A methionine in a loop is the most distinctive feature of this site: four residues of the binder converge on it, two from the framework and two from the loops. The target is a 4'-phosphopantetheinyl transferase family protein from Streptomyces, and the binder is a nanobody. The structures and outcomes below were all computed by a structure prediction model, and none has been tested by experiment.

Target sequence: MGIDAEESAPLPEGVLDLVALPPERDLVERLGAQSDAVAWDRLLFSCKEAVYKVWFPLAQRMLGFDGARIDIDSRGFFSAWFLVPPPRAAGAPVPRLTGRWLHRDGLILTAIALPLSVSGSPVRATHTRAPSRALLGTEKR

Starting nanobody: QVQLQESGGGLVQAGGSLRLSCAASGNTRSILGMGWYRQAPGKEREFVAAIRWSGSTFYADSVKGRFTISRDNAKNTVYLQMNSLKPEDTAVYYCASVDSRYWGQGTQVTVSS

Structure prediction before any mutation:
């Protein structure tokens, strides 16, 4: 399971260009044209961080922001396709992930659960985050 | 267009400490995240630690609790503090961007027993 939480605020100037693939930049623009209630660029970033938190326990190596393509709908779902050789779980490749997103009380939450047929429940992953204020561009206010 | 330069390697006795540095120069593409791999002679390169742009840190199981990755954004530099070093930590340590596009030339760490 991969979970990410962010303050619902735009990414700092220039950061979206480093995070987003061209189709994802178009996606953020389209979502923003329909609603400004969500920081869609921050949501895209959060989706990619949630993907990495699934990736890392399986692959045990780095993954850049260009290693997965994200699609987001306005109803709280997102999907991710790996653009690098996919990680494996229970001996099978996992080329695609699905997840949920939520915007509430100034926060953005993203969550991905892997289906695990043996246990009947996904393994819940807890990640360690450095303080966002110290390391993220959100301190540029 | 981006250069990564490691420093801080050397020879140290088991139980000792070293701090590696990786300074990035050129454009800012490497600042989305950087980390460390290592390669011992005759072995495959293995992941050591990474810090992502968000500040989230990730460690190989073999180094958890002994190594700490950190960064100084003003200096475009990432650090690897290596404590309680073991002979098994002997390797060439490489700094790399998280997308694996940019790599340093490596710095040797040798831990004698």
């Amino acid at each position: 399971m991969g979970i990410d939480a962010e303050e619902s605020a735009p990414l700092p100037e220039g950061v979206l260009d480093l995070v987003a693939l061209p189709p994802e930049r178009d996606l953020v623009e389209r979502l923003g044209a329909q609603s400004d209630a969500v920081a869609w660029d921050r949501l895209l970033f959060s989706c990619k961080e949630a993907v990495y938190k699934v990736w890392f326990p399986l692959a045990q190596r780095m993954l850049g922001f260009d290693g997965a393509r994200i699609d987001i709908d306005s109803r709280g779902f997102f999907s991710a396709w790996f653009l690098v050789p996919p990680p494996r779980a229970a001996g099978a490749p996992v080329p695609r992930l699905t997840g949920r997103w939520l915007h509430r009380d100034g926060l953005i939450l993203t969550a991905i659960a892997l289906p695990l047929s043996v246990s009947g429940s996904p393994v819940r992953a807890t990640h360690t985050r450095a303080p966002s204020r110290a390391l993220l561009g959100t301190e540029k206010r | 267009q981006v250069q990564l330069q490691e420093s801080g390697g050397g020879l140290v006795q088991a139980g000792g400490s070293l701090r590696l540095s990786c300074a990035a120069s050129g454009n800012t593409r490497s600042i989305l995240g950087m980390g460390w791999y290592r390669q011992a002679p005759g072995k495959e390169r293995e992941f050591v630690a990474a810090i992502r742009w968000s500040g989230s840190t990730f460690y190989a199981d073999s180094v958890k609790g002994r190594f700490t990755i950190s960064r100084d954004n003003a200096k475009n530099t990432v650090y690897l503090q290596m404590n309680s070093l073991k002979p098994e930590d002997t390797a060439v340590y490489y700094c790399a961007s998280v997308d694996s596009r940019y790599w340093g030339q490596g710095t040797q760490v040798t831990v004698s027993s």

Residues are numbered sequentially along each chain, so nanobody positions may differ from standard antibody numbering.

The methionine is the target's M62. In the starting pose, the binder's Y37, F47, A50 and V98 all packed against it. The side chain of Y37 also hydrogen-bonded to the backbone of M62, while V98 in CDR3 made a backbone-to-backbone hydrogen bond with the target's G64. CDR2 covered the neighboring helices. There, R52 formed a salt bridge with E49 and hydrogen-bonded to the backbone of L63, W53 filled a greasy patch of L11, P12, V15 and F45, S54 hydrogen-bonded to E49, and F58 lay against Y52, K53 and F56. In CDR1, L32 packed on L18 and F65. This nanobody was the first template.

## Mutant 1: S56R

The change S56R, in CDR2, strongly reduced predicted binding, and the template stayed as it was. S56 had made only light contact with the target's E49 and K53. The model could not place R56 with confidence, so its new contacts cannot be read. A likely reason for the loss is that a long, positively charged side chain was brought close to K53, which carries the same charge.

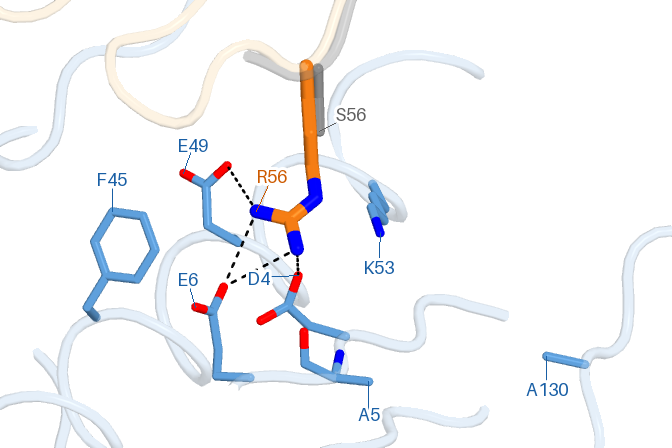
S56R in close-up, with the old side chain in gray, the new one in orange and target residues, including E49 and K53, in blue. Each close-up shows one of several predicted models, with close polar atoms joined by dashes; only those that persist from model to model count as bonds in the text.

## Mutant 2: F58L/Y59Q

Two neighboring CDR2 changes, F58L and Y59Q, were made together, and the mutant scored far below the template, which was kept. F58 had packed on the target's Y52, K53 and F56, whereas Y59 only grazed F56. Neither replacement was placed reliably. Both changes removed an aromatic ring near an aromatic part of the target, which may have weakened the fit, but the pair does not show which one mattered more.

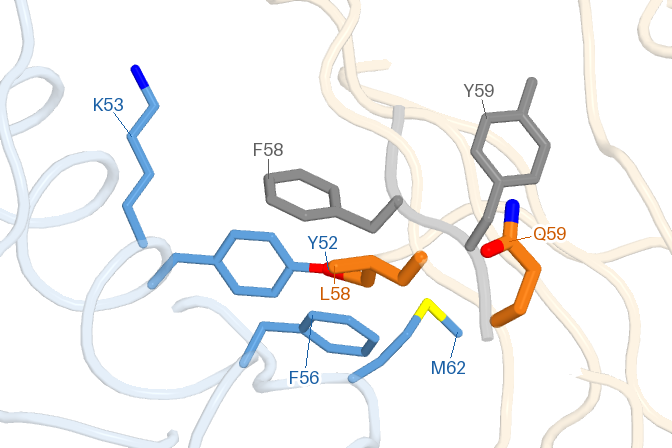
F58L/Y59Q in close-up, with the target's Y52, K53, F56 and M62.

## Mutant 3: V98A

Trimming a CDR3 side chain with V98A improved predicted binding, and the mutant became the new template. V98 had packed on M62 and shared a backbone hydrogen bond with G64. In its place, A98 touched M62, L63 and G64 only lightly, and the hydrogen bond was no longer seen. The contact list therefore shrank while the prediction improved. Perhaps the smaller side chain relieved crowding beside M62, though the contacts do not prove it.

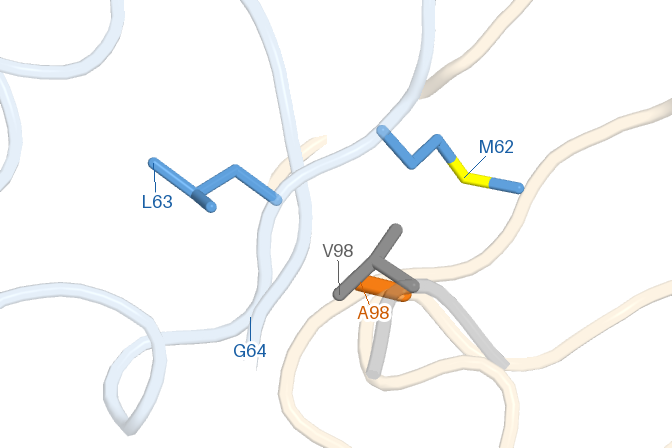
V98A in close-up, with the target's M62, L63 and G64.

## Mutant 4: R52S/D99S

With R52S in CDR2 and D99S in CDR3, predicted binding was much weaker than the template's, and the double change was dropped. R52 had packed on E49 and Y52, formed a salt bridge with E49 and hydrogen-bonded to the backbone of L63. D99 sat near the target's D66, a residue of like charge. Neither new serine had a dependable position. Serine is too short and uncharged to replace the arginine's salt bridge, a plausible source of the loss, but the contribution of D99S could not be separated here.

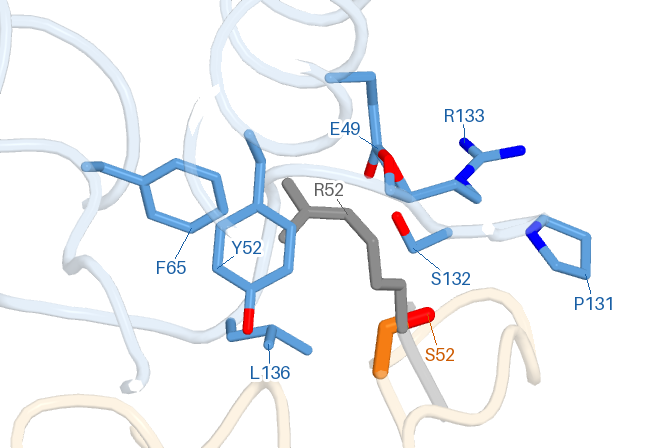
The R52S change in close-up, with target residues including E49, Y52 and F65.

## Mutant 5: T57D/Y59W

The CDR2 pair T57D and Y59W was predicted to be very harmful, so the template did not change. The contacts gave little hint of this: position 57 had no steady contact with the target before or after, and W59 grazed F56 just as Y59 had. The large loss remains unexplained, and it cannot be assigned to either change.

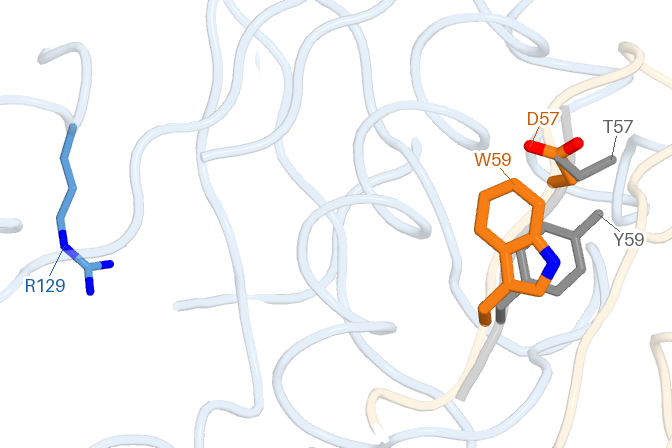
T57D/Y59W in close-up, with the target's R129.

## Mutant 6: F58V/S97K

Combining F58V in CDR2 with S97K in CDR3 gave a mutant that scored far below the template and was not kept. In the current template, F58 packed on the target's Y52 and F56, and S97 brushed M62. Confidence in the placement of both new side chains was lost. Valine is smaller than phenylalanine and has no ring to set against Y52 and F56, while lysine puts a charge near the largely nonpolar M62. Either could have contributed.

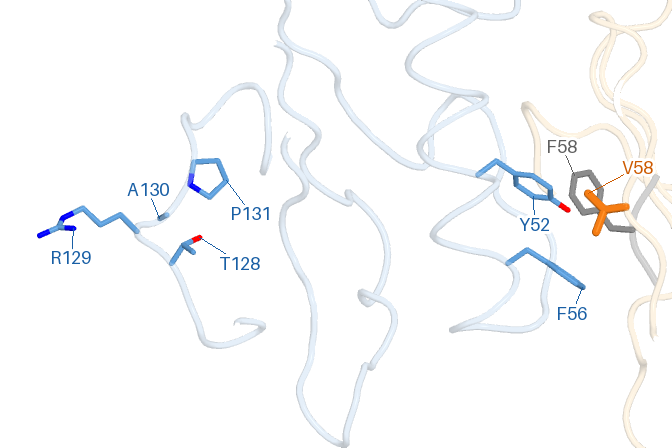
The F58V change in close-up, with target residues including Y52 and F56.

## Mutant 7: G35E

At the CDR1 position 35, G35E strongly reduced predicted binding, and the template was retained. G35 had made slight contact with M62. E35 packed on M62 more fully, but the whole pose shifted: Y37 lost its hydrogen bond to the M62 backbone, F47 no longer packed on Q60, and R52 no longer packed on E49. One new contact did not make up for those losses. A bulky, charged side chain was probably a poor replacement for glycine beside a nonpolar methionine.

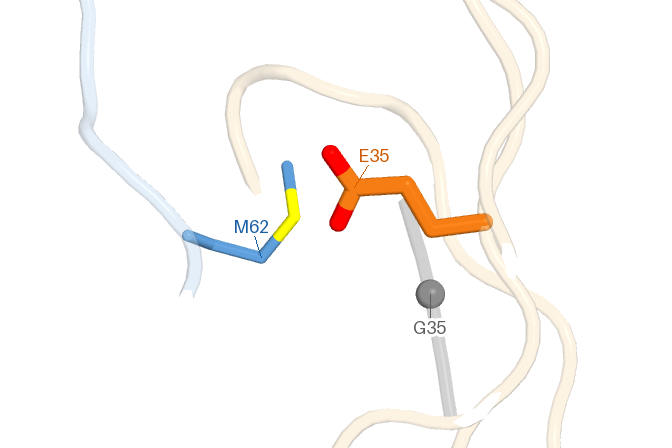
G35E in close-up, with the target's M62.

## Mutant 8: R29Y/S54T

R29Y in CDR1 and S54T in CDR2 together reduced predicted binding, a plain loss rather than a large one, and the template remained in place. Position 29 touched L18 lightly with either residue. At position 54 the contact changed in kind: S54 had hydrogen-bonded to E49, whereas T54 packed on F45 instead. R52 also stopped packing on E49. Losing a polar contact with the charged E49 may have cost more than the new nonpolar one returned, though R29Y cannot be ruled out as a cause.

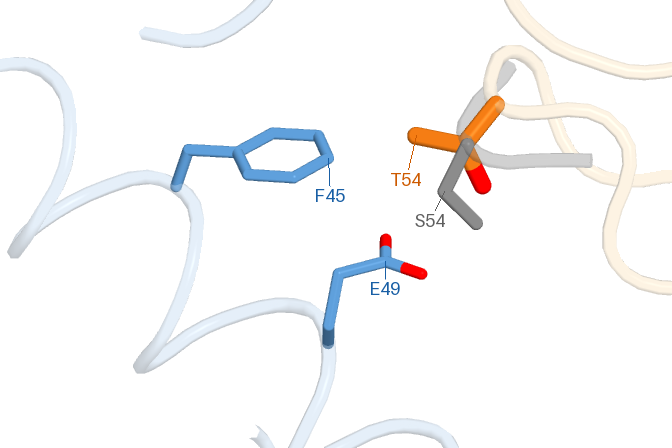
The S54T change in close-up, with the target's F45 and E49.

## Mutant 9: Y59K

Y59K, a single change in CDR2, was predicted to be harmful, and the template was left alone. The loss was plain but not among the largest. K59 brushed F56 much as Y59 had, so the listed contacts do not account for it. Exchanging an aromatic ring for a charged chain beside the aromatic F56 is one possible reason.

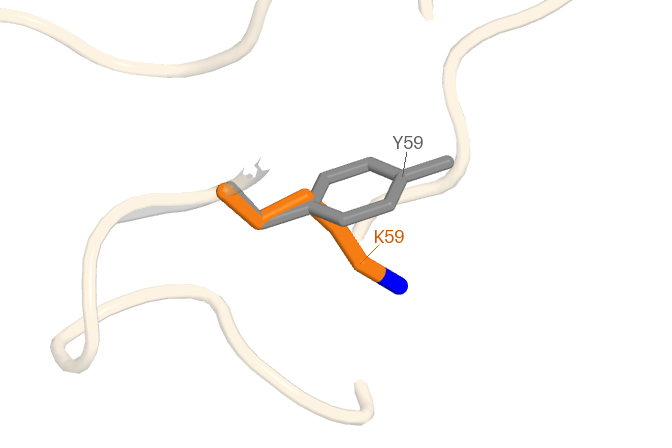
Y59K in close-up, with no target residue near enough to be drawn.

## Mutant 10: S54K/F58R

Two positive charges entered CDR2 with S54K and F58R, and predicted binding fell sharply; the template was kept. S54 had hydrogen-bonded to E49, and F58 had packed on Y52 and F56. The model was unsure where either new side chain lay. Lysine might have been expected to suit the negative E49, but R58 replaced an aromatic ring with a charge in a region that also contains the positive K53. That may have outweighed any benefit, although the two effects were not tested apart.

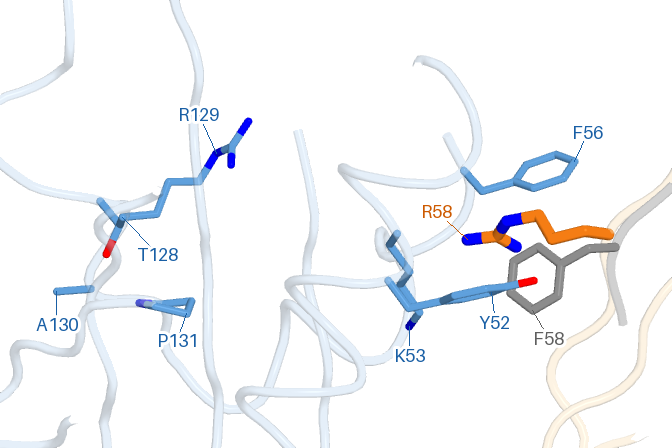
The F58R change in close-up, with target residues including Y52, K53 and F56.

## Mutant 11: S100I

The CDR3 change S100I made predicted binding much weaker, and the template stood. S100 had no steady contact with the target, while I100 packed on M62. A nonpolar side chain meeting a methionine looks favorable on paper, yet the mutant scored far lower. The bulk of isoleucine may have disturbed the neighboring CDR3 residues, but the contacts do not show this directly.

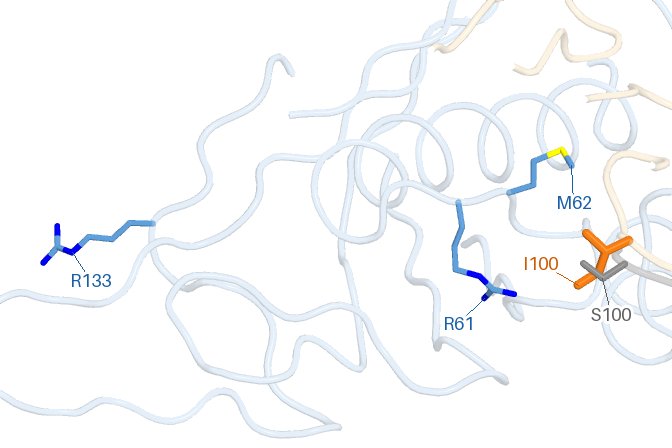
S100I in close-up, with the target's R61, M62 and R133.

## Mutant 12: D99A

D99A, tested alone in CDR3, was predicted to be very harmful, so the template kept its aspartate. D99 lay near the target's D66, and two like charges would normally repel each other. Removing one might therefore have been expected to help. The prediction went the other way, A99 was not confidently placed, and the contacts do not explain why.

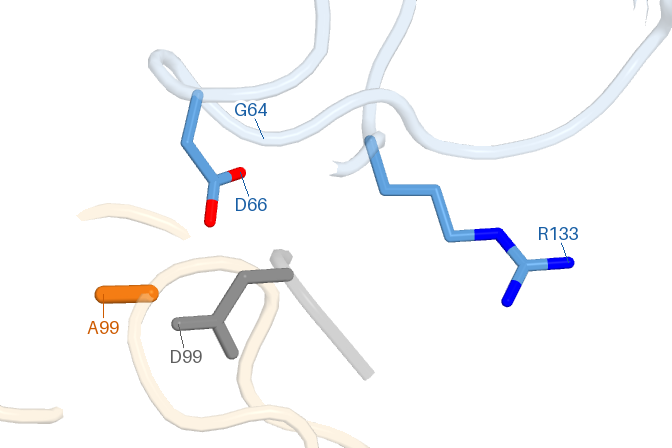
D99A in close-up, laid onto the earlier design's pose, with the target's G64, D66 and R133.

## Mutant 13: R52G

R52G, a single CDR2 change, strongly reduced predicted binding, and the template was not replaced. It removed the entire side chain that had packed on E49 and Y52, bridged to E49 and hydrogen-bonded to the backbone of L63. G52 itself had no reliable placement. Glycine offers neither the charge nor the reach for those contacts, which likely explains the loss. Because this change stood alone, it ties a large predicted cost directly to losing R52.

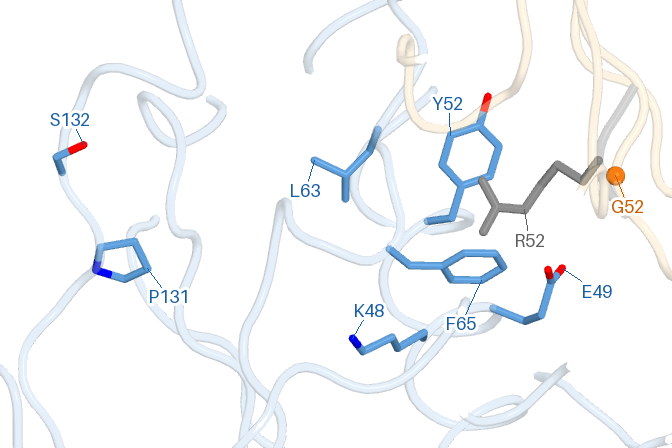
R52G in close-up, with target residues including E49, Y52 and L63.

## Mutant 14: T28I/I31T

The CDR1 pair T28I and I31T improved predicted binding, and both changes were carried into a new template. Neither position had a steady contact with the target before or after. The one recorded gain was elsewhere, where the binder's Y37 now packed on the target's R61. The benefit may be indirect, through the loop itself, but the contacts cannot confirm that or divide the credit.

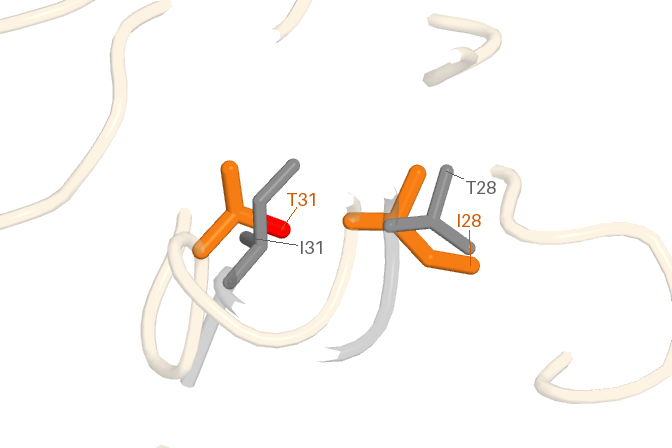
T28I/I31T in close-up, with no target residue near enough to be drawn.

## Mutant 15: G33N

G33N, also in CDR1, scored above the template and took its place. G33 had made no steady contact, whereas N33 packed on the target's F65. The pose shifted as well, costing the packing of Y37 on R61 and of R52 on E49. The gain was predicted despite those losses, probably because asparagine supplied a side chain where glycine had none.

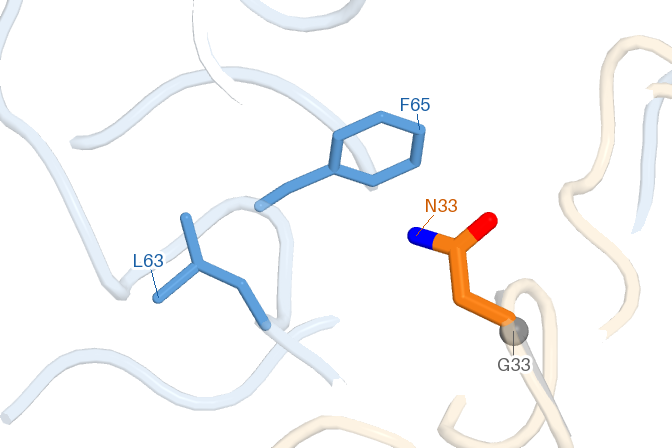
G33N in close-up, with the old binder laid onto the new pose and the target's L63 and F65.

## Mutant 16: S30F/F58Y

S30F in CDR1 and F58Y in CDR2 left predicted binding essentially unchanged, and the template was retained. Position 30 had no steady contact with either residue. F58 had packed on Y52, K53 and F56; Y58 still packed on Y52 and F56, although the pose shifted. Tyrosine keeps the aromatic ring, which may be why this pair appeared harmless, though opposing effects from the two changes could also have canceled out.

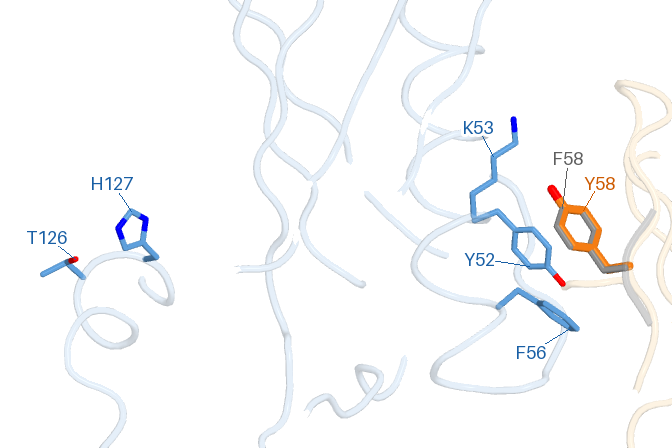
The F58Y change in close-up, with target residues including Y52, K53 and F56.

## Mutant 17: T31S/S54N

With T31S in CDR1 and S54N in CDR2, predicted binding was far weaker, and the template was unchanged. T31 had no steady contact with the target, while S54 hydrogen-bonded to E49. Neither replacement was placed with confidence. Asparagine is polar like serine but larger, so a tight fit near E49 is a possible reason, one that the paired change leaves unproven.

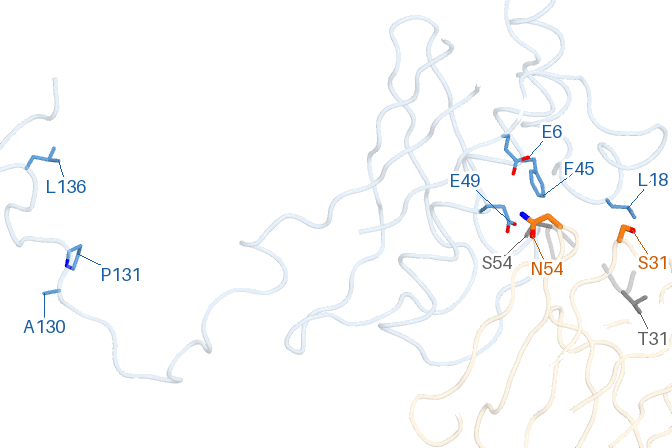
T31S/S54N in close-up, with target residues including L18, F45 and E49.

## The final design

The best design was the template set by G33N. It carried T28I, I31T, G33N and V98A, and its predicted binding was far stronger than that of the starting nanobody.

Final nanobody: QVQLQESGGGLVQAGGSLRLSCAASGNIRSTLNMGWYRQAPGKEREFVAAIRWSGSTFYADSVKGRFTISRDNAKNTVYLQMNSLKPEDTAVYYCASADSRYWGQGTQVTVSS

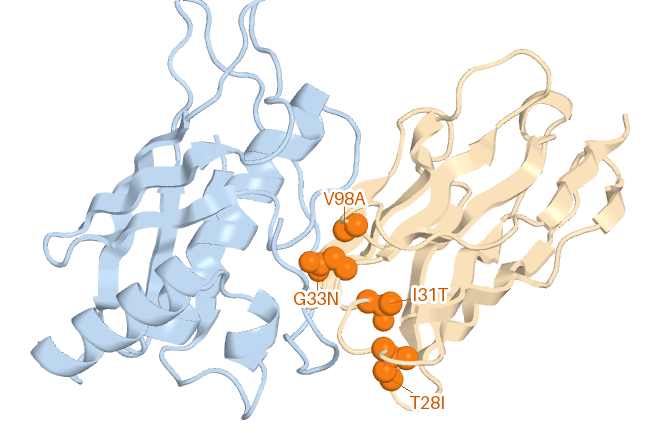
The whole final complex, with the target in pale blue, the binder in pale orange and the side chains that differ from the start as orange spheres.

## What this target wants from a binder

The predictions favor a nonpolar, closely fitted surface around M62. In the final pose Y37, F47, A50 and A98 packed there, and Y37 also hydrogen-bonded to the M62 backbone. Small residues suited the positions tested nearby: alanine was favored over valine at 98, glycine over glutamate at 35, and serine over isoleucine at 100. More contact with M62 was not enough by itself, since both E35 and I100 gained it and scored far lower.

Beside this surface, the predictions favor a long, positively charged side chain at 52 to reach E49 and the backbone of L63. R52G showed the cost of losing it most clearly. Position 54 appears to need a small polar residue near E49; threonine, lysine and asparagine all came with losses, but always alongside another change. An aromatic residue seems best at 58, against Y52 and F56. Leucine, valine and arginine accompanied large losses and tyrosine did not, though every one of these was tested in a pair. Tyrosine is also the safer choice at 59, where lysine alone was harmful. W53 and L32 were never varied, but their nonpolar contacts with the target persisted to the end.

In CDR1, asparagine at 33 was favored for its contact with F65, while the help from T28I/I31T remains shared and unexplained. In CDR3, D99 is best kept despite lying near D66; in the final pose, the binder's R101 also formed a salt bridge with D66. Above all, the predictions advise against adding positive charge near K53, as S56R did, and against adding bulk or charge beside M62.